The target was a DUF2188 domain-containing protein from Alphaproteobacteria.

Target sequence: MSHYVLHSWDQRSAAREEIAFDSVSIAGALDKAKKVARGTKADLYENGRPVCSMELVGKTGVWLIGKPNESTED

Starting minibinder: SRYLMTILIQTTTLEEALEGLELAKKYAKKPTYEVGIIGFKEDEDEIEEEELESVPITEEELLNKIKELLEEVKELDDDNVYINIFISWDEEEQ

Predicted structure:
Amino acid sequence: MSHYVLHSWDQRSAAREEIAFDSVSIAGALDKAKKVARGTKADLYENGRPVCSMELVGKTGVWLIGKPNESTED
Amino acid sequence: SRYLMTILIQTTTLEEALEGLELAKKYAKKPTYEVGIIGFKEDEDEIEEEELESVPITEEELLNKIKELLEEVKELDDDNVYINIFISWDEEEQ
Repeated sequence: MSHYVLHSWDQRSAAREEIAFDSVSIAGALDKAKKVARGTKADLYENGRPVCSMELVGKTGVWLIGKPNESTED
Repeated sequence: SRYLMTILIQTTTLEEALEGLELAKKYAKKPTYEVGIIGFKEDEDEIEEEELESVPITEEELLNKIKELLEEVKELDDDNVYINIFISWDEEEQ
């Protein structure tokens, strides 16, 4: 069981959304992230560590999943 | 450096699967394909693990497998069951 945080943003506003949830697997976390994301871009974190970036491509609800964005080091 | 890119298509219909595959052609560079059935329960804190199968490399073989799995999803008749299509390739970072 890992703790995930999804940071997503709405193309219509500069506001970022944070949604926290738990999952036993990263595959389940990606599925949940897809369902709860608000906007077209997101960053997924597992136990505070960046895991991947996500971008909605086209109008089909298809997500492009890639390398985590640069460090969130403070 | 190199990194793995993935397109995820999760669907219960052939129409959405085909639309996603067409879109993936814009991004993918000599991709590999994995497809399988996933089910999960949202009423619990835990999400069920998915099972994935590697499929042959050709697009024709992939399409036949997708159709086969969609028939299985239809027979299961469960709102929480989908097919997942993973399309993966390597990218170079500049």

All structures and effects on binding were computed predictions, not measurements.

## Mutant 1

Introducing Glu19Arg + Leu23Asp + Phe40Gln + Glu42Pro into the binder loosened predicted binding, so the starting design remained the incumbent. No reliable complex emerged. Binder Leu23 had rested against target Val57 and Val62, a nonpolar patch probably ill suited to aspartate, although the other substitutions may have contributed.

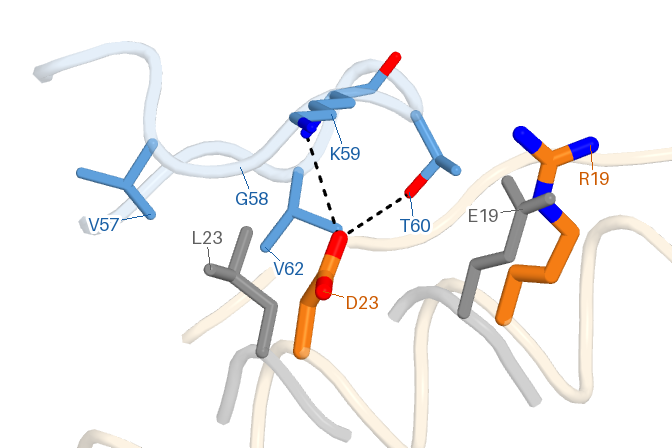
Leu23Asp and Glu19Arg near target Val57, Thr60 and Val62, with old side chains gray, new ones orange and target residues blue. The close-ups each come from a single predicted structure, whose polar contacts are dashed; only those that persist from model to model count as bonds in the text.

## Mutant 2

In the predictions, Thr6Ile + Leu23Ile appeared to boost binding, and this mutant became the incumbent. On the binder's first strand, Ile6 kept the backbone hydrogen bond to target Ile65 and added packing against it, plausibly because a nonpolar group replaced the hydroxyl. On the binder's first helix, Ile23 retained target Val62 but lost Val57.

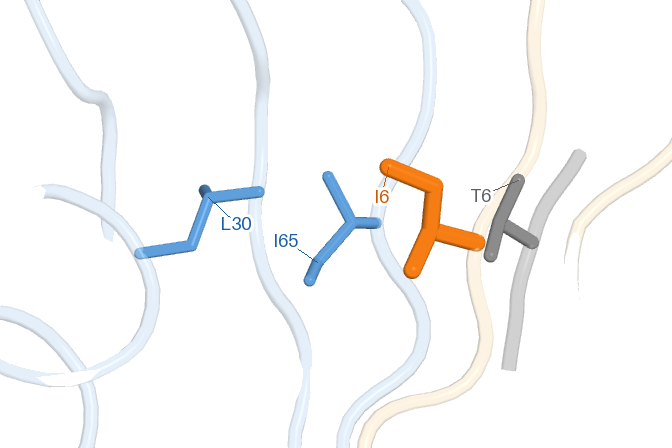
Thr6Ile beside target Leu30 and Ile65.

## Mutant 3

The computed outcome of Gln10Glu + Glu42Lys + Glu49Ser + Ile57Val was improved binding, and all four were kept. Binder Glu10 gained salt bridges to target Lys34 and Lys35 and a backbone hydrogen bond to Gly61. Glu49Ser removed a negative charge near target Asp31, while binder positions 42 and 57 made no persistent contact. Better charge matching was the likely explanation.

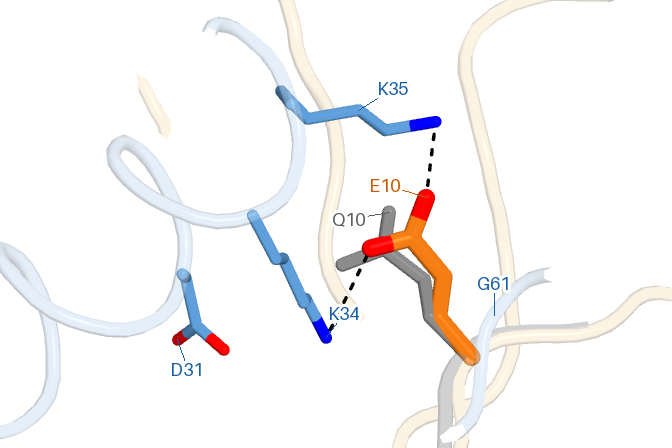
Gln10Glu with target Asp31, Lys34, Lys35 and Gly61.

## Mutant 4

The Ile7Val + Thr11Ala + Ile38Val mutant was predicted to bind far more avidly than the incumbent, and replaced it. The shortened strand residues Val7 and Val38 now only grazed target Leu64 and Asp31, respectively, and binder position 11 still lacked a steady partner. These contacts did not explain the gain. It may have been indirect: binder Ile47 gained packing against target Ile19 and Lys32, and binder Ser49 a hydrogen bond to target Asp31.

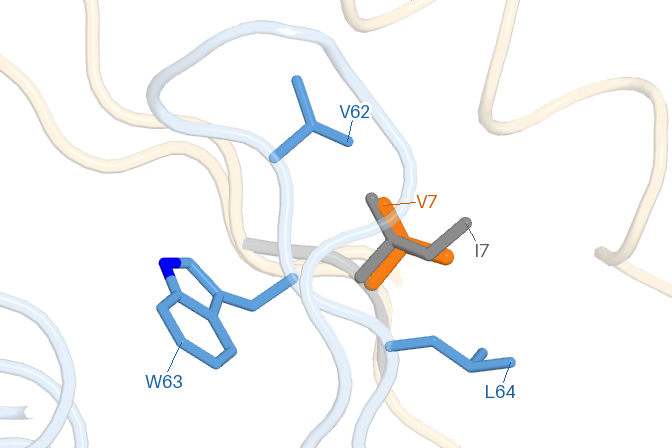
Ile7Val alongside target Val62, Trp63 and Leu64.

## Mutant 5

Set against the incumbent, Ile9Leu + Glu93Asp was modelled to bind much more weakly. Binder Leu9 still touched target Val62, and binder Asp93 kept the salt bridge to target Lys67. These conservative exchanges offered no local explanation, though the binder's Ile47 and Ser49 lost packing elsewhere.

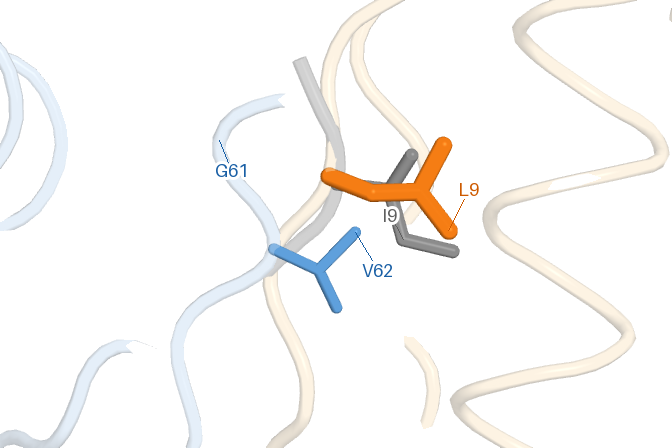
Ile9Leu beside target Gly61 and Val62.

## Mutant 6

Once Ile9Met + Ile47Val + Phe86Tyr was introduced, predicted binding weakened. On the binder's third strand, Ile47 had reached target Ile19, Lys32 and Val36, whereas the shorter valine merely brushed Lys32. Binder Tyr86 scarcely met target Ala27, while binder Met9 retained target Val62. Reduced packing plausibly contributed.

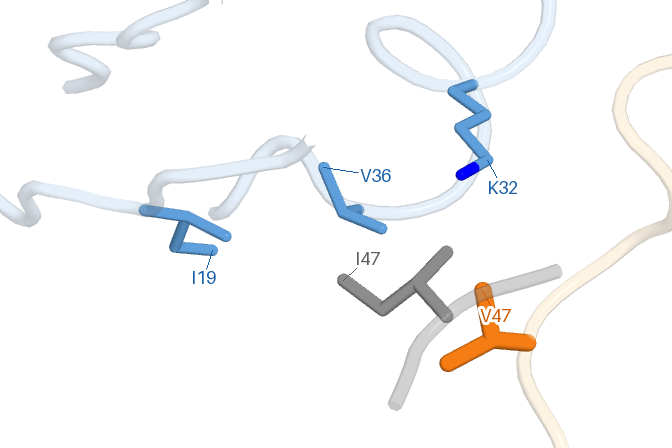
Ile47Val with target Ile19, Lys32 and Val36.

## Mutant 7

Introducing Val7Ala + Phe40Tyr + Ile47Val gave much looser predicted binding. Binder Ala7 remained marginal, and Tyr40 added contact with target Asp31. Binder Val47 engaged target Lys32 and Lys35 but gave up Ile19 and Val36. Binder Met5 and Leu8 also lost hydrophobic contacts, which gains elsewhere apparently could not offset.

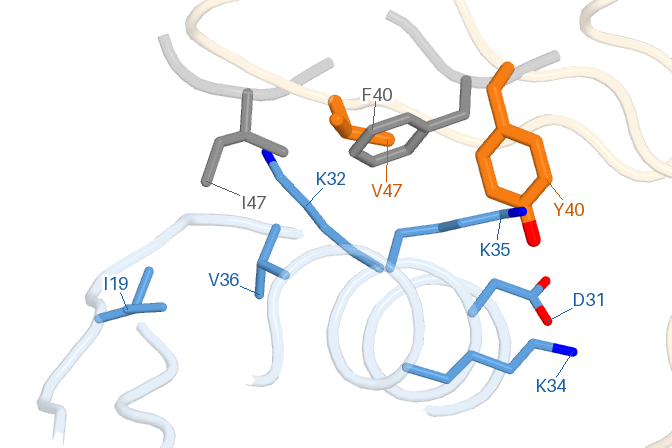
Phe40Tyr and Ile47Val near target Ile19, Asp31, Lys32, Lys35 and Val36.

## Mutant 8

As modelled, Tyr27Gln + Phe40Leu + Glu48Tyr + Glu51Tyr compromised binding. The ring of binder Tyr27 had covered target Val57 and Leu64, while glutamine only skimmed Leu64. Glu51Tyr, in a loop, removed a hydrogen bond to target Ser25. Either loss could have mattered; binder positions 40 and 48 kept their contacts.

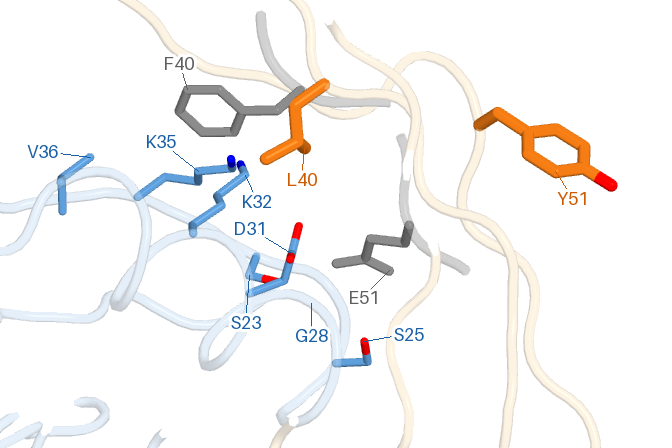
Phe40Leu and Glu51Tyr near target Ser25, Lys32 and Lys35.

## Mutant 9

The predicted result of Glu10Asn + Phe40Tyr + Phe86Ile + Glu93Lys was a large loss of binding. Binder Asn10 hydrogen-bonded to target Lys34 but, being neutral, could not form salt bridges. Glu93Lys broke the pairing with target Lys67, and Phe86Ile lost target Ala27, while Phe40Tyr preserved packing on target Lys35. Lost charge pairs probably contributed.

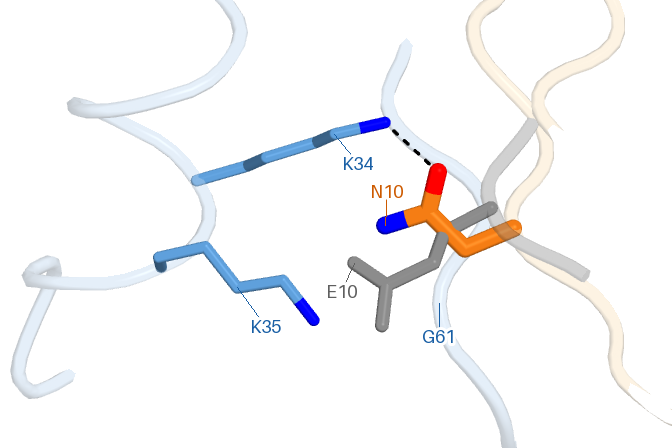
Glu10Asn with target Lys34, Lys35 and Gly61.

## Mutant 10

The Leu8Arg + Ile9Val + Tyr82Asn mutant was expected to bind far less avidly than the incumbent, and its placement was uncertain. Binder Leu8 had lain against target Leu30 and Lys34, where arginine might meet repulsion. Tyr82Asn also removed a ring that had contacted target Asp31 and Lys35.

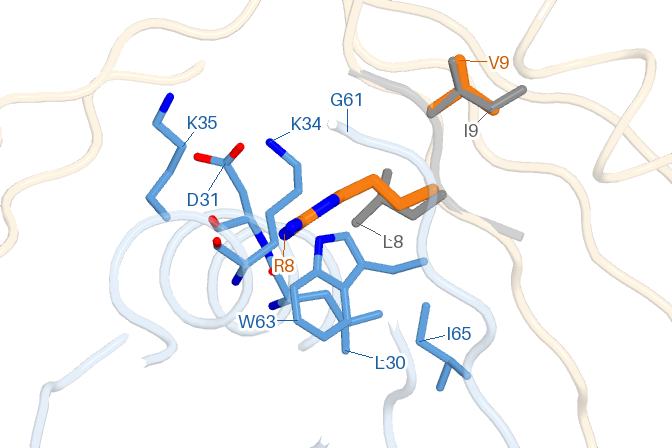
Leu8Arg and Ile9Val, laid onto the incumbent's pose, near target Leu30, Lys34 and Trp63.

## Mutant 11

Compared with the incumbent, Phe40Gln + Ser49Asp + Trp89Pro had much weaker computed binding, and the binder shifted. Its Gln40 exchanged packing for a hydrogen bond to target Lys35. Ser49Asp lost the bond to target Asp31, perhaps through repulsion, and Trp89Pro removed packing against target Leu64. Proline may also have disturbed the binder's fourth strand.

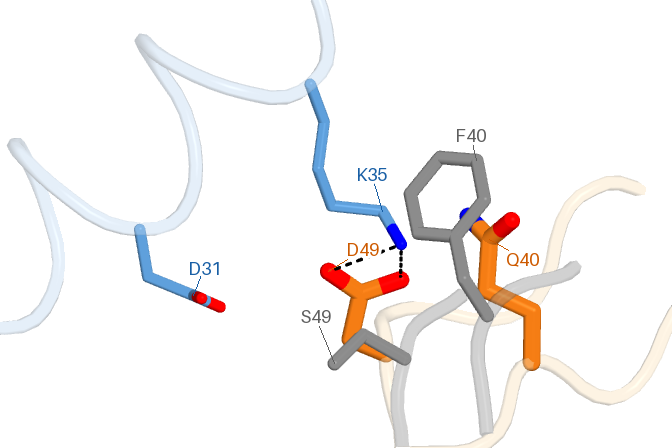
Phe40Gln and Ser49Asp near target Asp31 and Lys35, with the old binder laid onto the new pose.

## Mutant 12

With Ile23Asn + Glu93Asp in place, the design became a far weaker predicted binder, with no dependable bound arrangement. Polar asparagine probably made a poor partner for target Val62. However, Glu93Asp had also appeared in mutant 5, so shortening that side chain could not be assumed harmless.

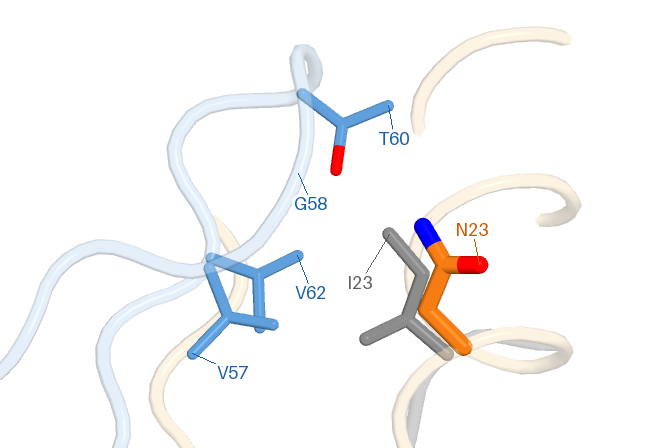
Ile23Asn near target Val57, Thr60 and Val62.

## Mutant 13

Introducing Glu10Thr + Ile47Trp + Ser49Asn + Asn84Trp loosened modelled binding greatly. Binder position 10 lost its salt bridges, and bulky Trp47 retained only target Lys32. Binder Asn49 and Trp84 met target Gly28 and Ala27, respectively, at the expense of hydrogen bonds to Asp31 and Lys34. The new contacts seemingly could not replace this polar network.

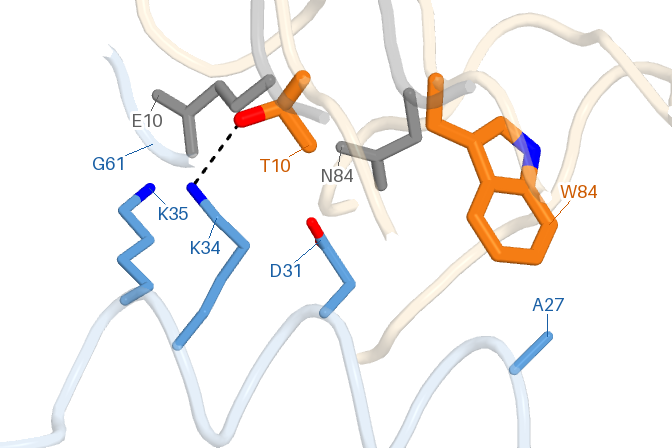
Glu10Thr and Asn84Trp with target Ala27, Asp31, Lys34 and Lys35.

## Mutant 14

By prediction, Ile6Val + Leu8Tyr + Glu10Ala + Phe40Tyr severely compromised binding. Binder Val6 and Tyr40 kept their partners, but Tyr8 traded target Leu30 for contacts with Asp31 and Trp63, and Glu10Ala removed the salt bridges. Backbone pairing survived, suggesting that strand alignment alone was insufficient.

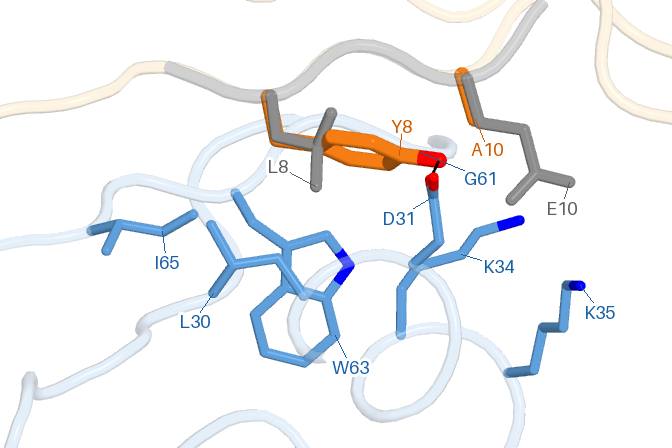
Leu8Tyr and Glu10Ala near target Leu30, Asp31, Lys34, Lys35 and Trp63.

## Mutant 15

The computed effect of Leu8Glu + Glu51Ser was a large drop in binding. Binder Glu8 gained a salt bridge to target Lys34 but left Leu30, and binder Ser51 no longer reached target Ser25. Placing a carboxylate in partly nonpolar surroundings may have cost more than the bridge returned.

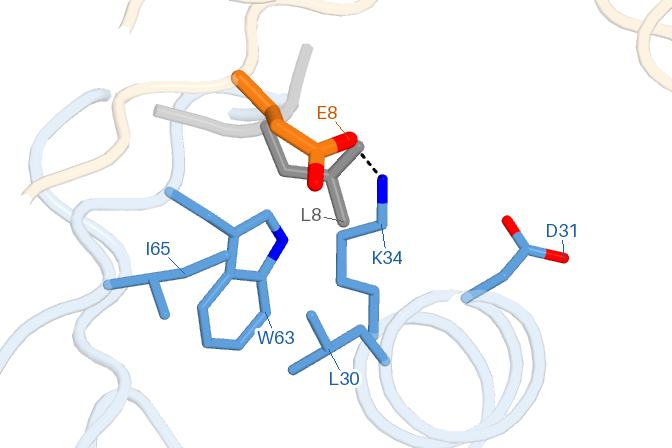
Leu8Glu among target Leu30, Lys34, Trp63 and Ile65.

## Mutant 16

The Tyr3Arg + Ile6Trp + Glu10Asp + Asn84Trp mutant was predicted to bind far less avidly than the incumbent. Without a trustworthy complex, the causes remained conjectural: arginine might repel target Lys67, the tryptophans might crowd the interface, and aspartate might fall short of target Lys34 and Lys35.

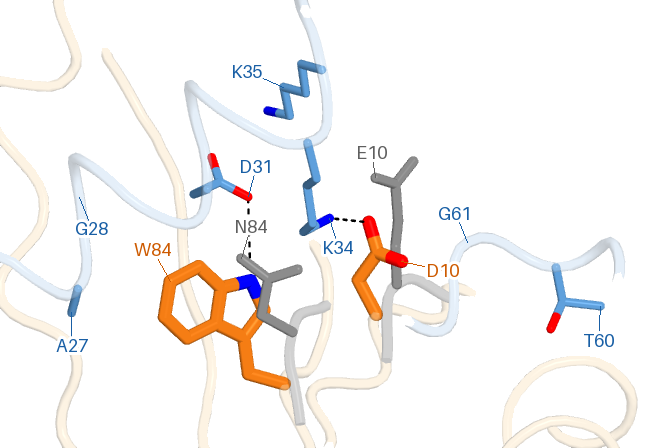
Glu10Asp and Asn84Trp near target Ala27, Asp31, Lys34 and Lys35.

## What the predictions favored

Mutant 4, which also carried the substitutions of mutants 2 and 3, was the best overall, with far better predicted binding than the starting design.

Final sequence: SRYLMIVLIEATTLEEALEGLEIAKKYAKKPTYEVGIVGFKKDEDEIESEELESVPVTEEELLNKIKELLEEVKELDDDNVYINIFISWDEEEQ

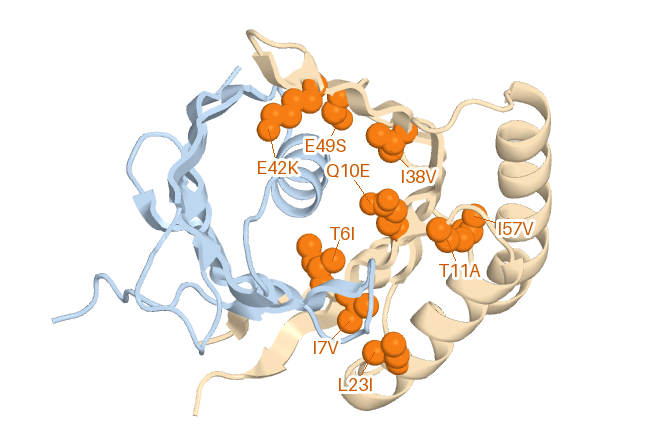
The final complex, with the target pale blue, the binder pale orange and side chains that differ from the start as orange spheres.

The predictions favored a binder strand whose positions 6, 8 and 10 paired through the backbone with target Ile65, Trp63 and Gly61. The preferred side chains were aliphatic at 6 and 8, with glutamate at 10 reaching target Lys34 and Lys35. Hydrophobic binder residues Met5, Ile9, Ile23, Tyr27 and Trp89 covered target Val57, Val62 and Leu64, while binder Glu93 paired with target Lys67.

Along the target helix, the favored design placed isoleucine at 47 against target Ile19, Lys32 and Val36, and offered target Asp31 neutral hydrogen-bonding partners in binder Ser49, Tyr82 and Asn84.

The changes to avoid were charged or polar residues at binder positions 8 and 23, an acid at 49, loss of Glu10, and a smaller or bulkier side chain at 47. Because every mutant combined substitutions, these preferences remained inferences.